Target, the copper homeostasis protein cutC homolog from Plasmodiophora brassicae: MGVDLEICVDSLASSHAAVAGGATRLELCSALAQGGLTPSIGMVRRVVALGAPVHVLIRPRPCDFVFTEEEITVIIDDIHECKRAGAAGVVVGALLVDGRIDVDAVRRFCQAAKPIEVTFHRAFDVSSGDPIEDIVALHRVGVVRLLTSAPDGFCVMAGAGITVDNIGGLLDATGVRAVHASARSAMPSRSRFWRDGVAMGNDSNDRMMMVADQDSVSALKRICEMRA

Starting binder: SSIAEELRRIDDNNDPEALREFAIWMLEQQGLDFIEETVKPRLRIAEIEIDGEPGWLAILLIYFKNSSGKPFRLILTATSNGKQDVYVPPVN

Predicted starting complex, target first:
């Protein structure tokens, strides 16, 4: 039994590279440069069709995780649509105004998601409660995985800072059975025309995007398999 | 597997020195930069339901500081059916 390699992707190019590289599953989102948002249902359908298990990030907007009832309804609707599209899991989170985990909302998300898996995302990293009590509460309502990061870019399960160079030592030291990584490199735009002085967003680079690199995914996968 | 069983045994024995030794070992296994005297573990075994059957969940928090004095924590979870997860988020 090998170590699971989960690759975070936000484009078809990345999704193809991750599957061809041997990822055990994908975390599909959009706009990774902004921390990740819910992908379109068309993207979900196309990526699910690639054949690897897909866990879909459900995050309706940037900013905080303190959702109105209407926004919670959006999240629940998106969970249902992702299930219908064949997602193997969803990645969710919600907080109260004081930073406590909104356990009632998460219970509703888990009910909507059944029978697919539910991961609680990095909202956990900015929550205010006792982590032990929160983890127990999340597990009791049906959450099976916690996605988190370490400060300064290193996190065993959240994927920040996982590289070919450090993954082997991490696996040997921790015994974890799943690794989350993005394995991204720059891919230049296919356009042959650029208009100087125009950008689609602040600090955006419209002439390249970061995509999963198949060779990097394959290298990570081989290391995960060597610890089987 | 053995991590979950070791944590359960430490908790059953109410053995704070064994818990501290395990915590230090875990930080060393992760190759983390830490100041040993700052290591403060917390362990909880919680009863849960796994696939409709009674089970348990071990949760280990390890608070520590690195050589620069910056605070961190490591979170380890393990279930009685052998699933294990580890991460180290910031303490803030």
């Amino acid at each position: 039994m090998g170590v699971d390699l989960e690759i975070c992707v936000d484009s078809l190019a990345s999704s193809h590279a991750a599957v061809a590289g041997g990822a055990t599953r994908l975390e599909l989102c959009s706009a990774l440069a902004q921390g990740g948002l819910t992908p379109s249902i068309g993207m979900v359908r196309r990526v699910v069709a690639l054949g690897a298990p897909v866990h879909v990030l459900i995050r309706p907007r940037p900013c905080d995780f303190v959702f109105t009832e209407e926004e919670i309804t959006v999240i629940i609707d998106d969970i249902h649509e992702c299930k219908r599209a064949g997602a193997a899991g969803v990645v969710v989170g919600a907080l109260l105004v004081d930073g406590r985990i909104d356990v009632d909302a998460v219970r509703r998300f888990c009910q909507a998601a059944k029978p697919i898996e539910v991961t609680f995302h990095r909202a956990f990293d900015v929550s205010s409660g006792d982590p032990i009590e929160d983890i127990v509460a999340l597990h009791r309502v049906g959450v099976v995985r916690l996605l988190t990061s370490a400060p300064d870019g290193f996190c065993v399960m959240a994927g920040a800072g996982i590289t070919v160079d450090n993954i082997g030592g991490l696996l040997d030291a921790t015994g974890v059975r799943a690794v989350h990584a993005s394995a991204r490199s720059a891919m230049p735009s296919r356009s042959r025309f650029w208009r100087d002085g125009v950008a689609m967003g602040n600090d955006s680079n419209d002439r390249m995007m970061m995509v999963a690199d198949q060779d990097s995914v394959s290298a990570l996968k081989r290391i995960c398999e060597m610890r089987a | 597997s053995s991590i979950a069983e070791e944590l359960r045994r430490i908790d059953d024995n109410n053995d704070p020195e064994a818990l501290r030794e395990f915590a230090i070992w875990m930080l060393e296994q992760q190759g983390l930069d830490f100041i040993e005297e700052t290591v403060k573990p917390r362990l909880r075994i919680a009863e849960i339901e796994i696939d409709g059957e009674p089970g348990w969940l071990a949760i280990l928090l390890i608070y520590f500081k690195n050589s620069s004095g910056k605070p961190f924590r490591l979170i380890l979870t393990a279930t009685s059916n052998g699933k294990q997860d580890v991460y180290v988020p910031p303490v803030n």

The site spans target helices carrying P131, I132, E133, I135, V136, H139, R140, L170, A173 and T174, together with strand and loop residues including E117, D130 and V144 to T148. Every residue discussed that is numbered above 100 belongs to the target, and the rest belong to the binder. All structures and binding outcomes here are computed predictions, not measurements.

## Position 87

How does Y87R, on the binder's fourth strand, compare with the starting design?

It ranks worse. Y87 rests against the target's L146, T148 and M157, while the arginine design cannot be placed reliably. This largely nonpolar patch probably suits a charged group poorly.

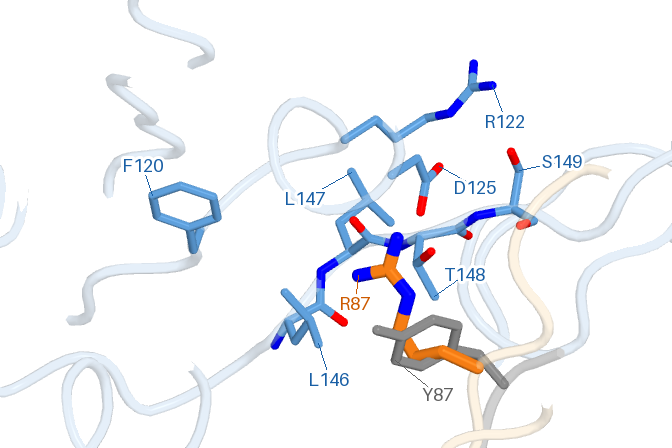
Y87R overlaid on the earlier pose near L146 and T148, with the old side chain gray, the new one orange and target residues blue. The close-ups each come from a single predicted structure, whose polar contacts are dashed; the text goes by what most predictions agree on, which may be fewer bonds.

## Position 42

What does R42Q, on the first strand, do?

Predicted affinity falls. R42 forms a salt bridge with the target's D130 and leans on I132. Glutamine can hydrogen-bond but has no charge, which may be why no dependable pose emerges.

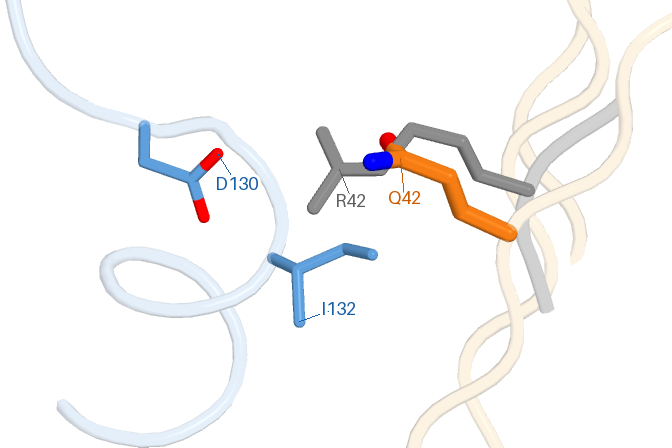
R42Q with target D130 and I132.

## Positions 72 and 77

How does F72H/T77P, on the third strand, fare?

It scores below the current lead. F72 only grazes the target's D152, and T77 grazes I135, so lost contacts hardly explain the uncertain pose. Proline lacks a backbone NH and may disrupt the strand, though neither substitution is tested alone.

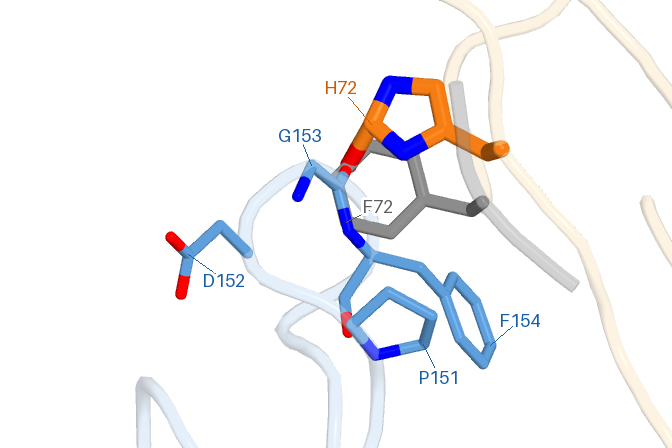
F72H with target P151, D152 and F154.

## Positions 49 and 88

What follows from E49N/V88I, in the first strand and the loop after the fourth?

The pair is predicted to be tolerated, ranking about level, and the current lead stays. N49 loses glutamate's faint contact with the target's H139. In a shifted pose, I88 lies against V156 and T174, whereas valine only brushed S149, A150 and F154. The added packing brings no net benefit.

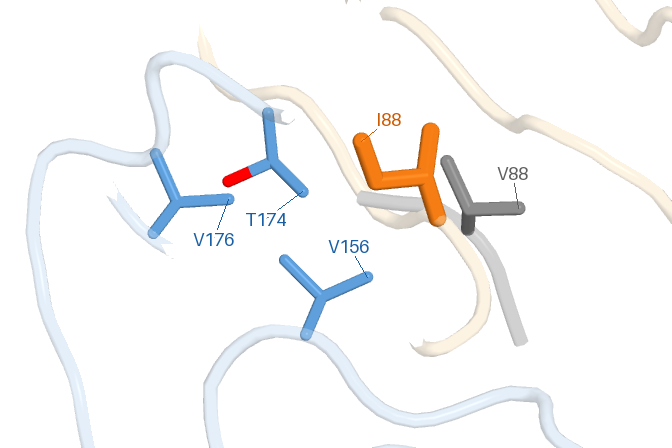
V88I with target V156, T174 and V176, the old binder overlaid on the new pose.

## Position 59

What is the effect of I59S, on the second strand?

The result is a large predicted loss. I59 nestles against the target's I132 and I135, and with serine the binding mode becomes unclear. A small polar side chain probably leaves these hydrophobic residues poorly covered.

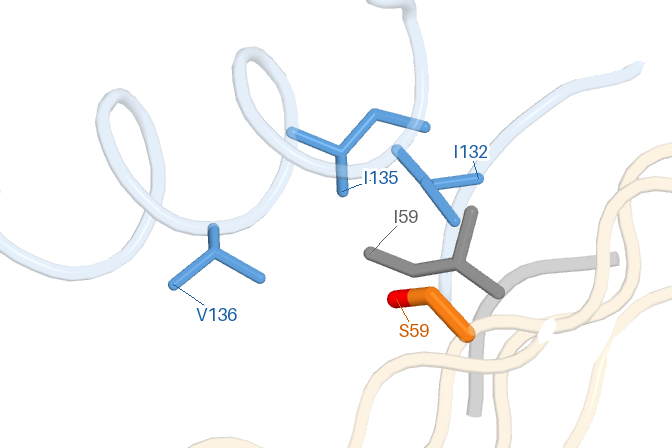
I59S with target I132, I135 and V136.

## Positions 30 and 85

Where does Q30L/D85L, in the second helix and fourth strand, rank?

It ranks about the same and is not kept. Position 30 trades the target's T174 for L170 and A173, while L85 loses aspartate's slight contact with M157. As the pose moves, binder Y87 leaves L146 and T148 for L170, and P90 leaves A150. The gains and losses may cancel.

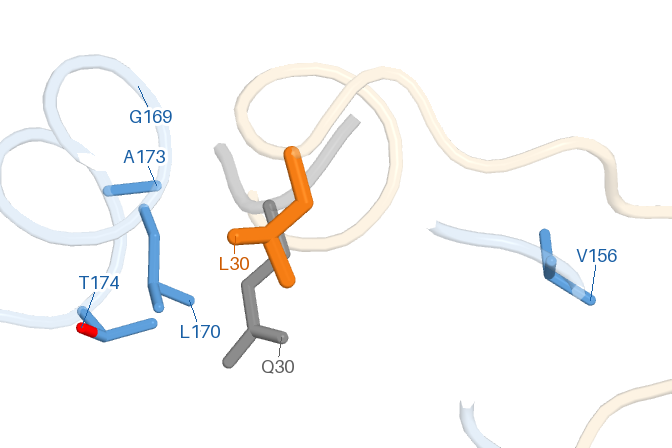
Q30L with target L170, A173 and T174.

## Position 44

What happens with R44E, on the first strand?

It is predicted to be damaging. R44 pairs with the target's E133 and lies along I132, and the glutamate design has no well-defined pose. Reversing the charge likely turns attraction into repulsion.

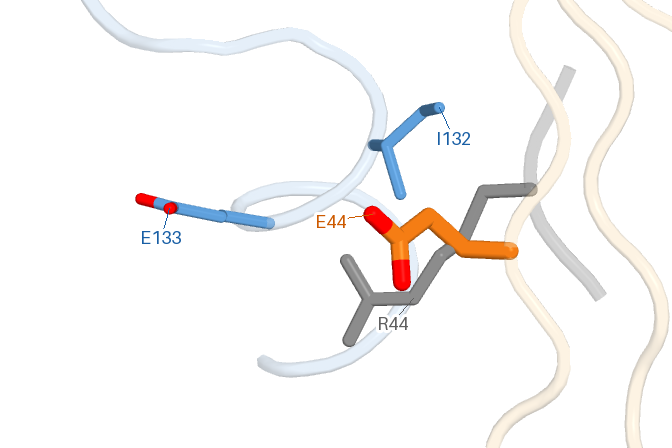
R44E with target I132 and E133.

## Position 42 again

How does R42M compare with the current lead?

It ranks far worse, with no reliable placement. Methionine could mimic arginine's nonpolar stem against the target's I132, but it cannot pair with D130. Together with R42Q, this suggests that the positive charge matters.

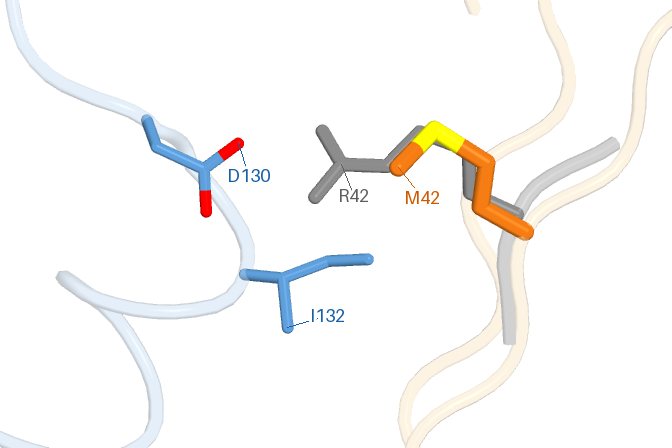
R42M with target D130 and I132.

## Positions 61 and 90

What does L61R/P90L, in the second strand and the C-terminal loop, do?

Predicted affinity falls sharply. L61 covers the target's P131 and I132, P90 sits on A150 and P151, and the new design finds no convincing pose. Charge on a hydrophobic patch or loss of proline's rigidity could be responsible.

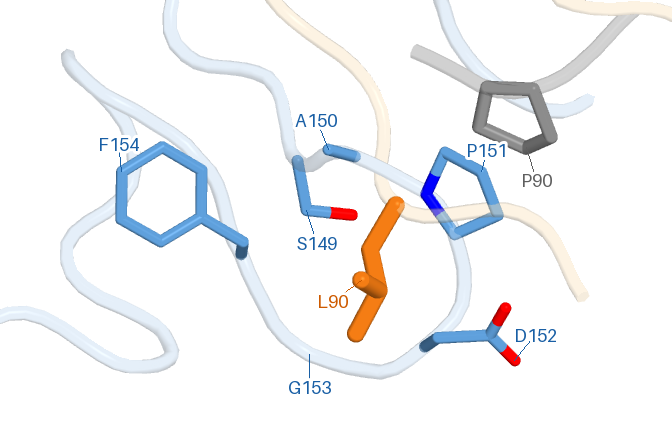
P90L overlaid on the earlier pose near target A150 and P151.

## Positions 42 and 85

How does the combination R42M/D85L fare?

It scores far below the current lead. The salt bridge to the target's D130 is no longer possible, and the pose is unresolved. D85 only skimmed M157, and R42M alone already causes a large predicted loss, so it could account for this one.

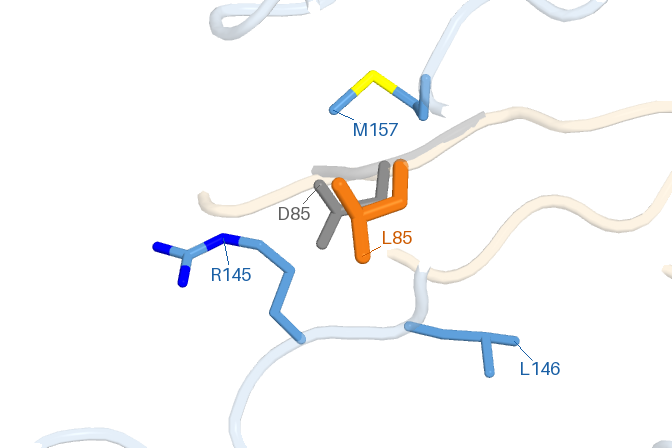
D85L overlaid on the earlier pose near target R145, L146 and M157.

## Positions 3 and 57

What comes of I3P/L57A, in the first helix and second strand?

The pair is a predicted loss. I3 just reaches the target's T174 and L57 rests on H139, while the new design's placement is doubtful. Alanine offers less packing surface and proline may disturb the helix, so either could contribute.

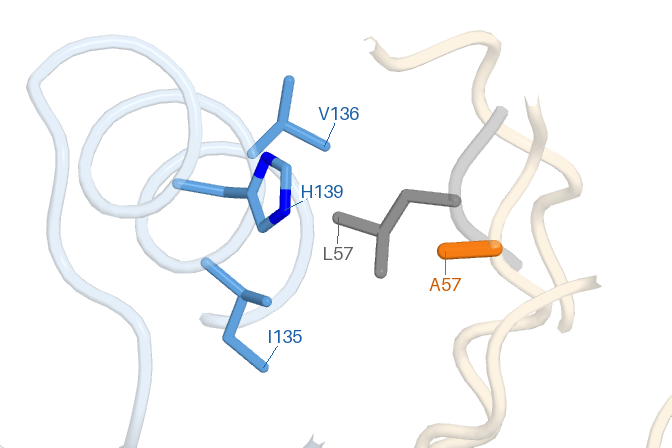
L57A with target I135, V136 and H139.

## Positions 30 and 59

How does Q30M/I59V, in the second helix and second strand, rank?

It ranks better and becomes the current lead. Position 30 moves from the target's T174 to L170, a natural partner for methionine. V59, still branched and hydrophobic, keeps I132 and I135. In the shifted pose, binder L57 gains V136 and I75 gains I135, while I48 loses H139. Neither substitution can be credited alone.

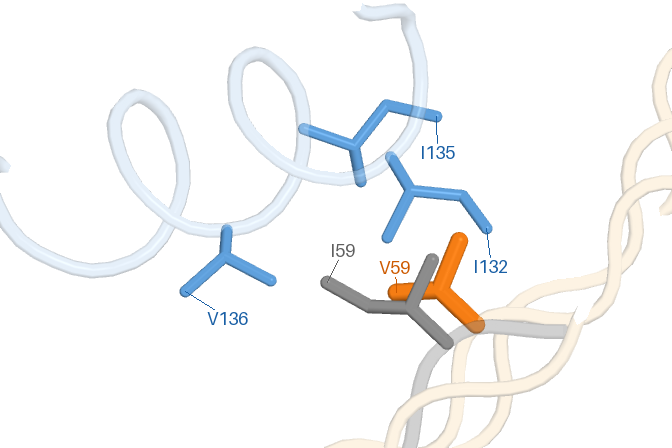
I59V with target I132, I135 and V136.

## Position 83

What is the effect of K83R, on the fourth strand?

Predicted affinity rises, and R83 is carried forward. Like lysine, arginine hydrogen-bonds to the backbone of the target's V144 and sits near the similarly charged R145. It also packs against V144 and forms a salt bridge with E117, probably thanks to its longer reach and broad charged tip.

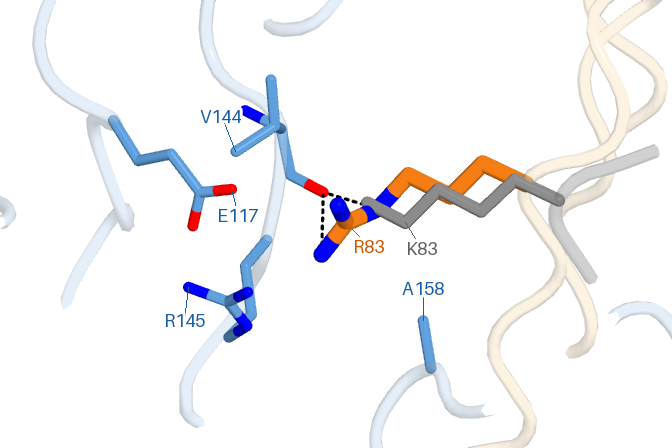
K83R with target E117, V144 and R145.

## Positions 1 and 75

What happens with S1P/I75T, at the N-terminus and on the third strand?

The pair ranks worse. The pose moves, and P1 loses serine's marginal contact with the target's T163 and V164. T75 only grazes I135, where isoleucine packed against it. Reduced hydrophobic contact is a plausible cause, but it is not isolated.

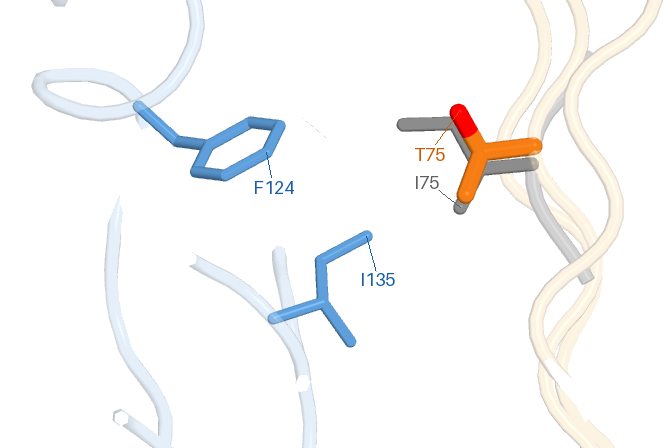
I75T with target F124 and I135.

## Positions 47 and 85

How does E47D/D85Q, on the first and fourth strands, fare?

It is predicted to be advantageous, and both substitutions join the current lead. D47 preserves the backbone hydrogen bond to the target's R140. Where D85 merely brushed V144, M157 and A158, the longer, neutral Q85 lies against R145 and hydrogen-bonds to the V144 backbone, which binder R83 relinquishes. Binder V86 also gains L170. The contacts change most around position 85, though the credit belongs to the pair.

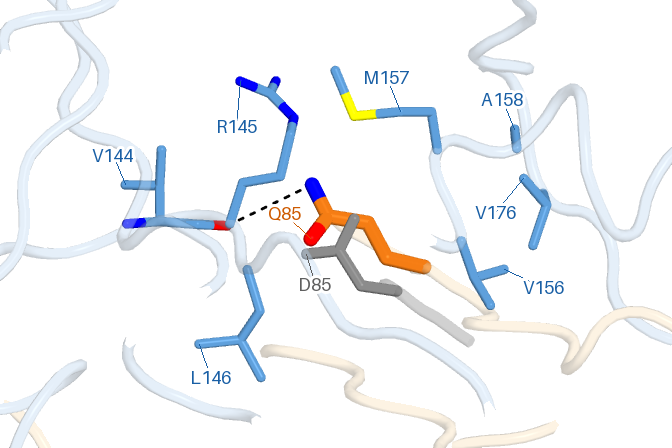
D85Q with target V144, R145 and M157.

## Positions 1 and 87

What does S1M/Y87L do?

Predicted affinity is essentially unchanged, and the current lead stands. Neither residue at position 1 holds a target contact. L87 keeps tyrosine's packing on the target's L146 and T148 but loses its hydrogen bond to the L146 backbone. In the shifted pose, binder Q85 switches its hydrogen bond from V144 to L146, T77 gains I135 and P89 gains F124, while M30 and V86 leave L170. Set beside Y87R, this suggests that nonpolar bulk matters more at 87 than the ring itself.

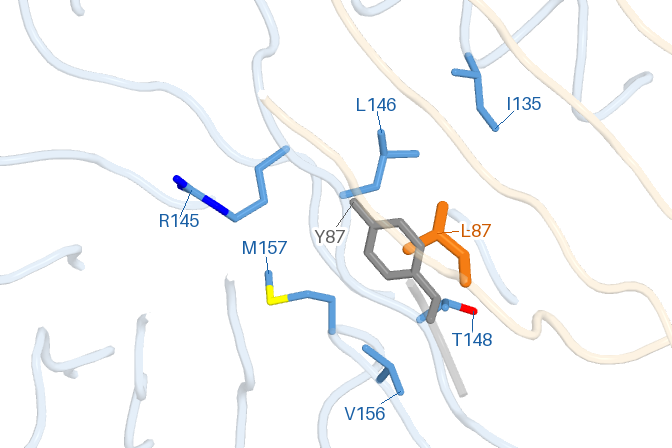
Y87L with target L146, T148 and M157.

## Position 3

How does I3P fare on its own?

It scores below the current lead. I3 now packs against the target's T174, a contact proline does not hold. The pose shifts, with binder M30 gaining A173 and T174, Q85 gaining M157, and both M30 and V86 losing L170. Lost packing or a disturbed helix start may explain the result.

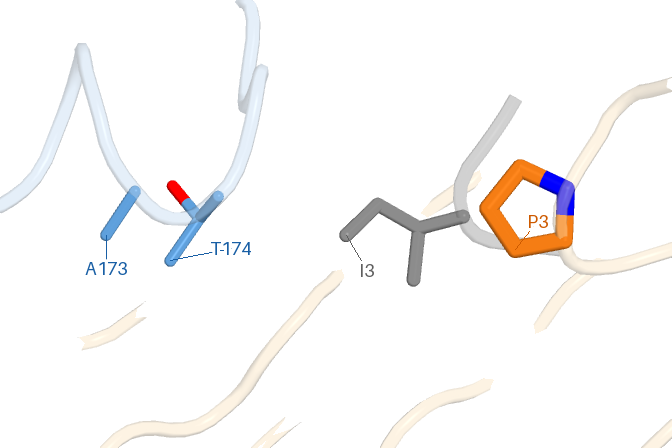
I3P with target A173 and T174.

## What the target wants

The best design carries Q30M/E47D/I59V/K83R/D85Q and ranks far better than the start, with a confidently predicted interface.

Its sequence: SSIAEELRRIDDNNDPEALREFAIWMLEQMGLDFIEETVKPRLRIADIEIDGEPGWLAVLLIYFKNSSGKPFRLILTATSNGRQQVYVPPVN

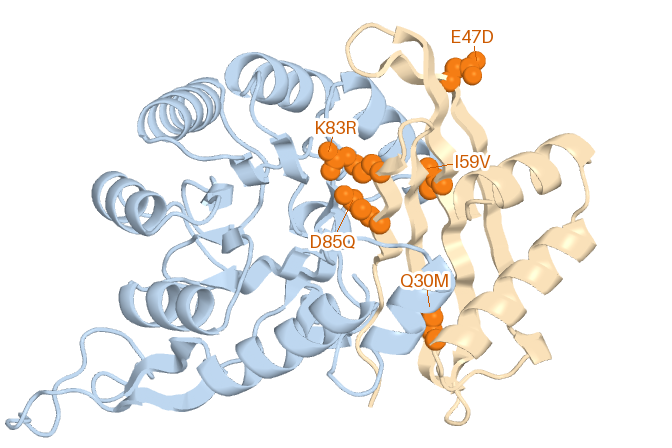
The final complex, with the target pale blue, the binder pale orange and side chains that differ from the start as orange spheres.

The predictions favor a hydrophobic face on the binder's strands. L57, V59, L61 and I75 cover the target's P131, I132, I135, V136 and H139, and either valine or isoleucine serves at 59. Binder I3, M30, V86 and V88 add nonpolar contact around the target's L170 and T174, while position 87 suits tyrosine or leucine against L146 and T148.

Around this packing, the predictions favor arginines at binder positions 42, 44 and 83, paired with the target's D130, E133 and E117, respectively. Hydrogen bonds from binder Q84, Q85 and Y87 reach the target backbone at T174, V144 and L146, and D47 keeps a backbone hydrogen bond with R140.

They disfavor removing the charge at 42, reversing it at 44, serine at 59, arginine at 87 and proline at 3. L57A, L61R, I75T and T77P also warrant caution, although each appears only within a pair that ranks worse.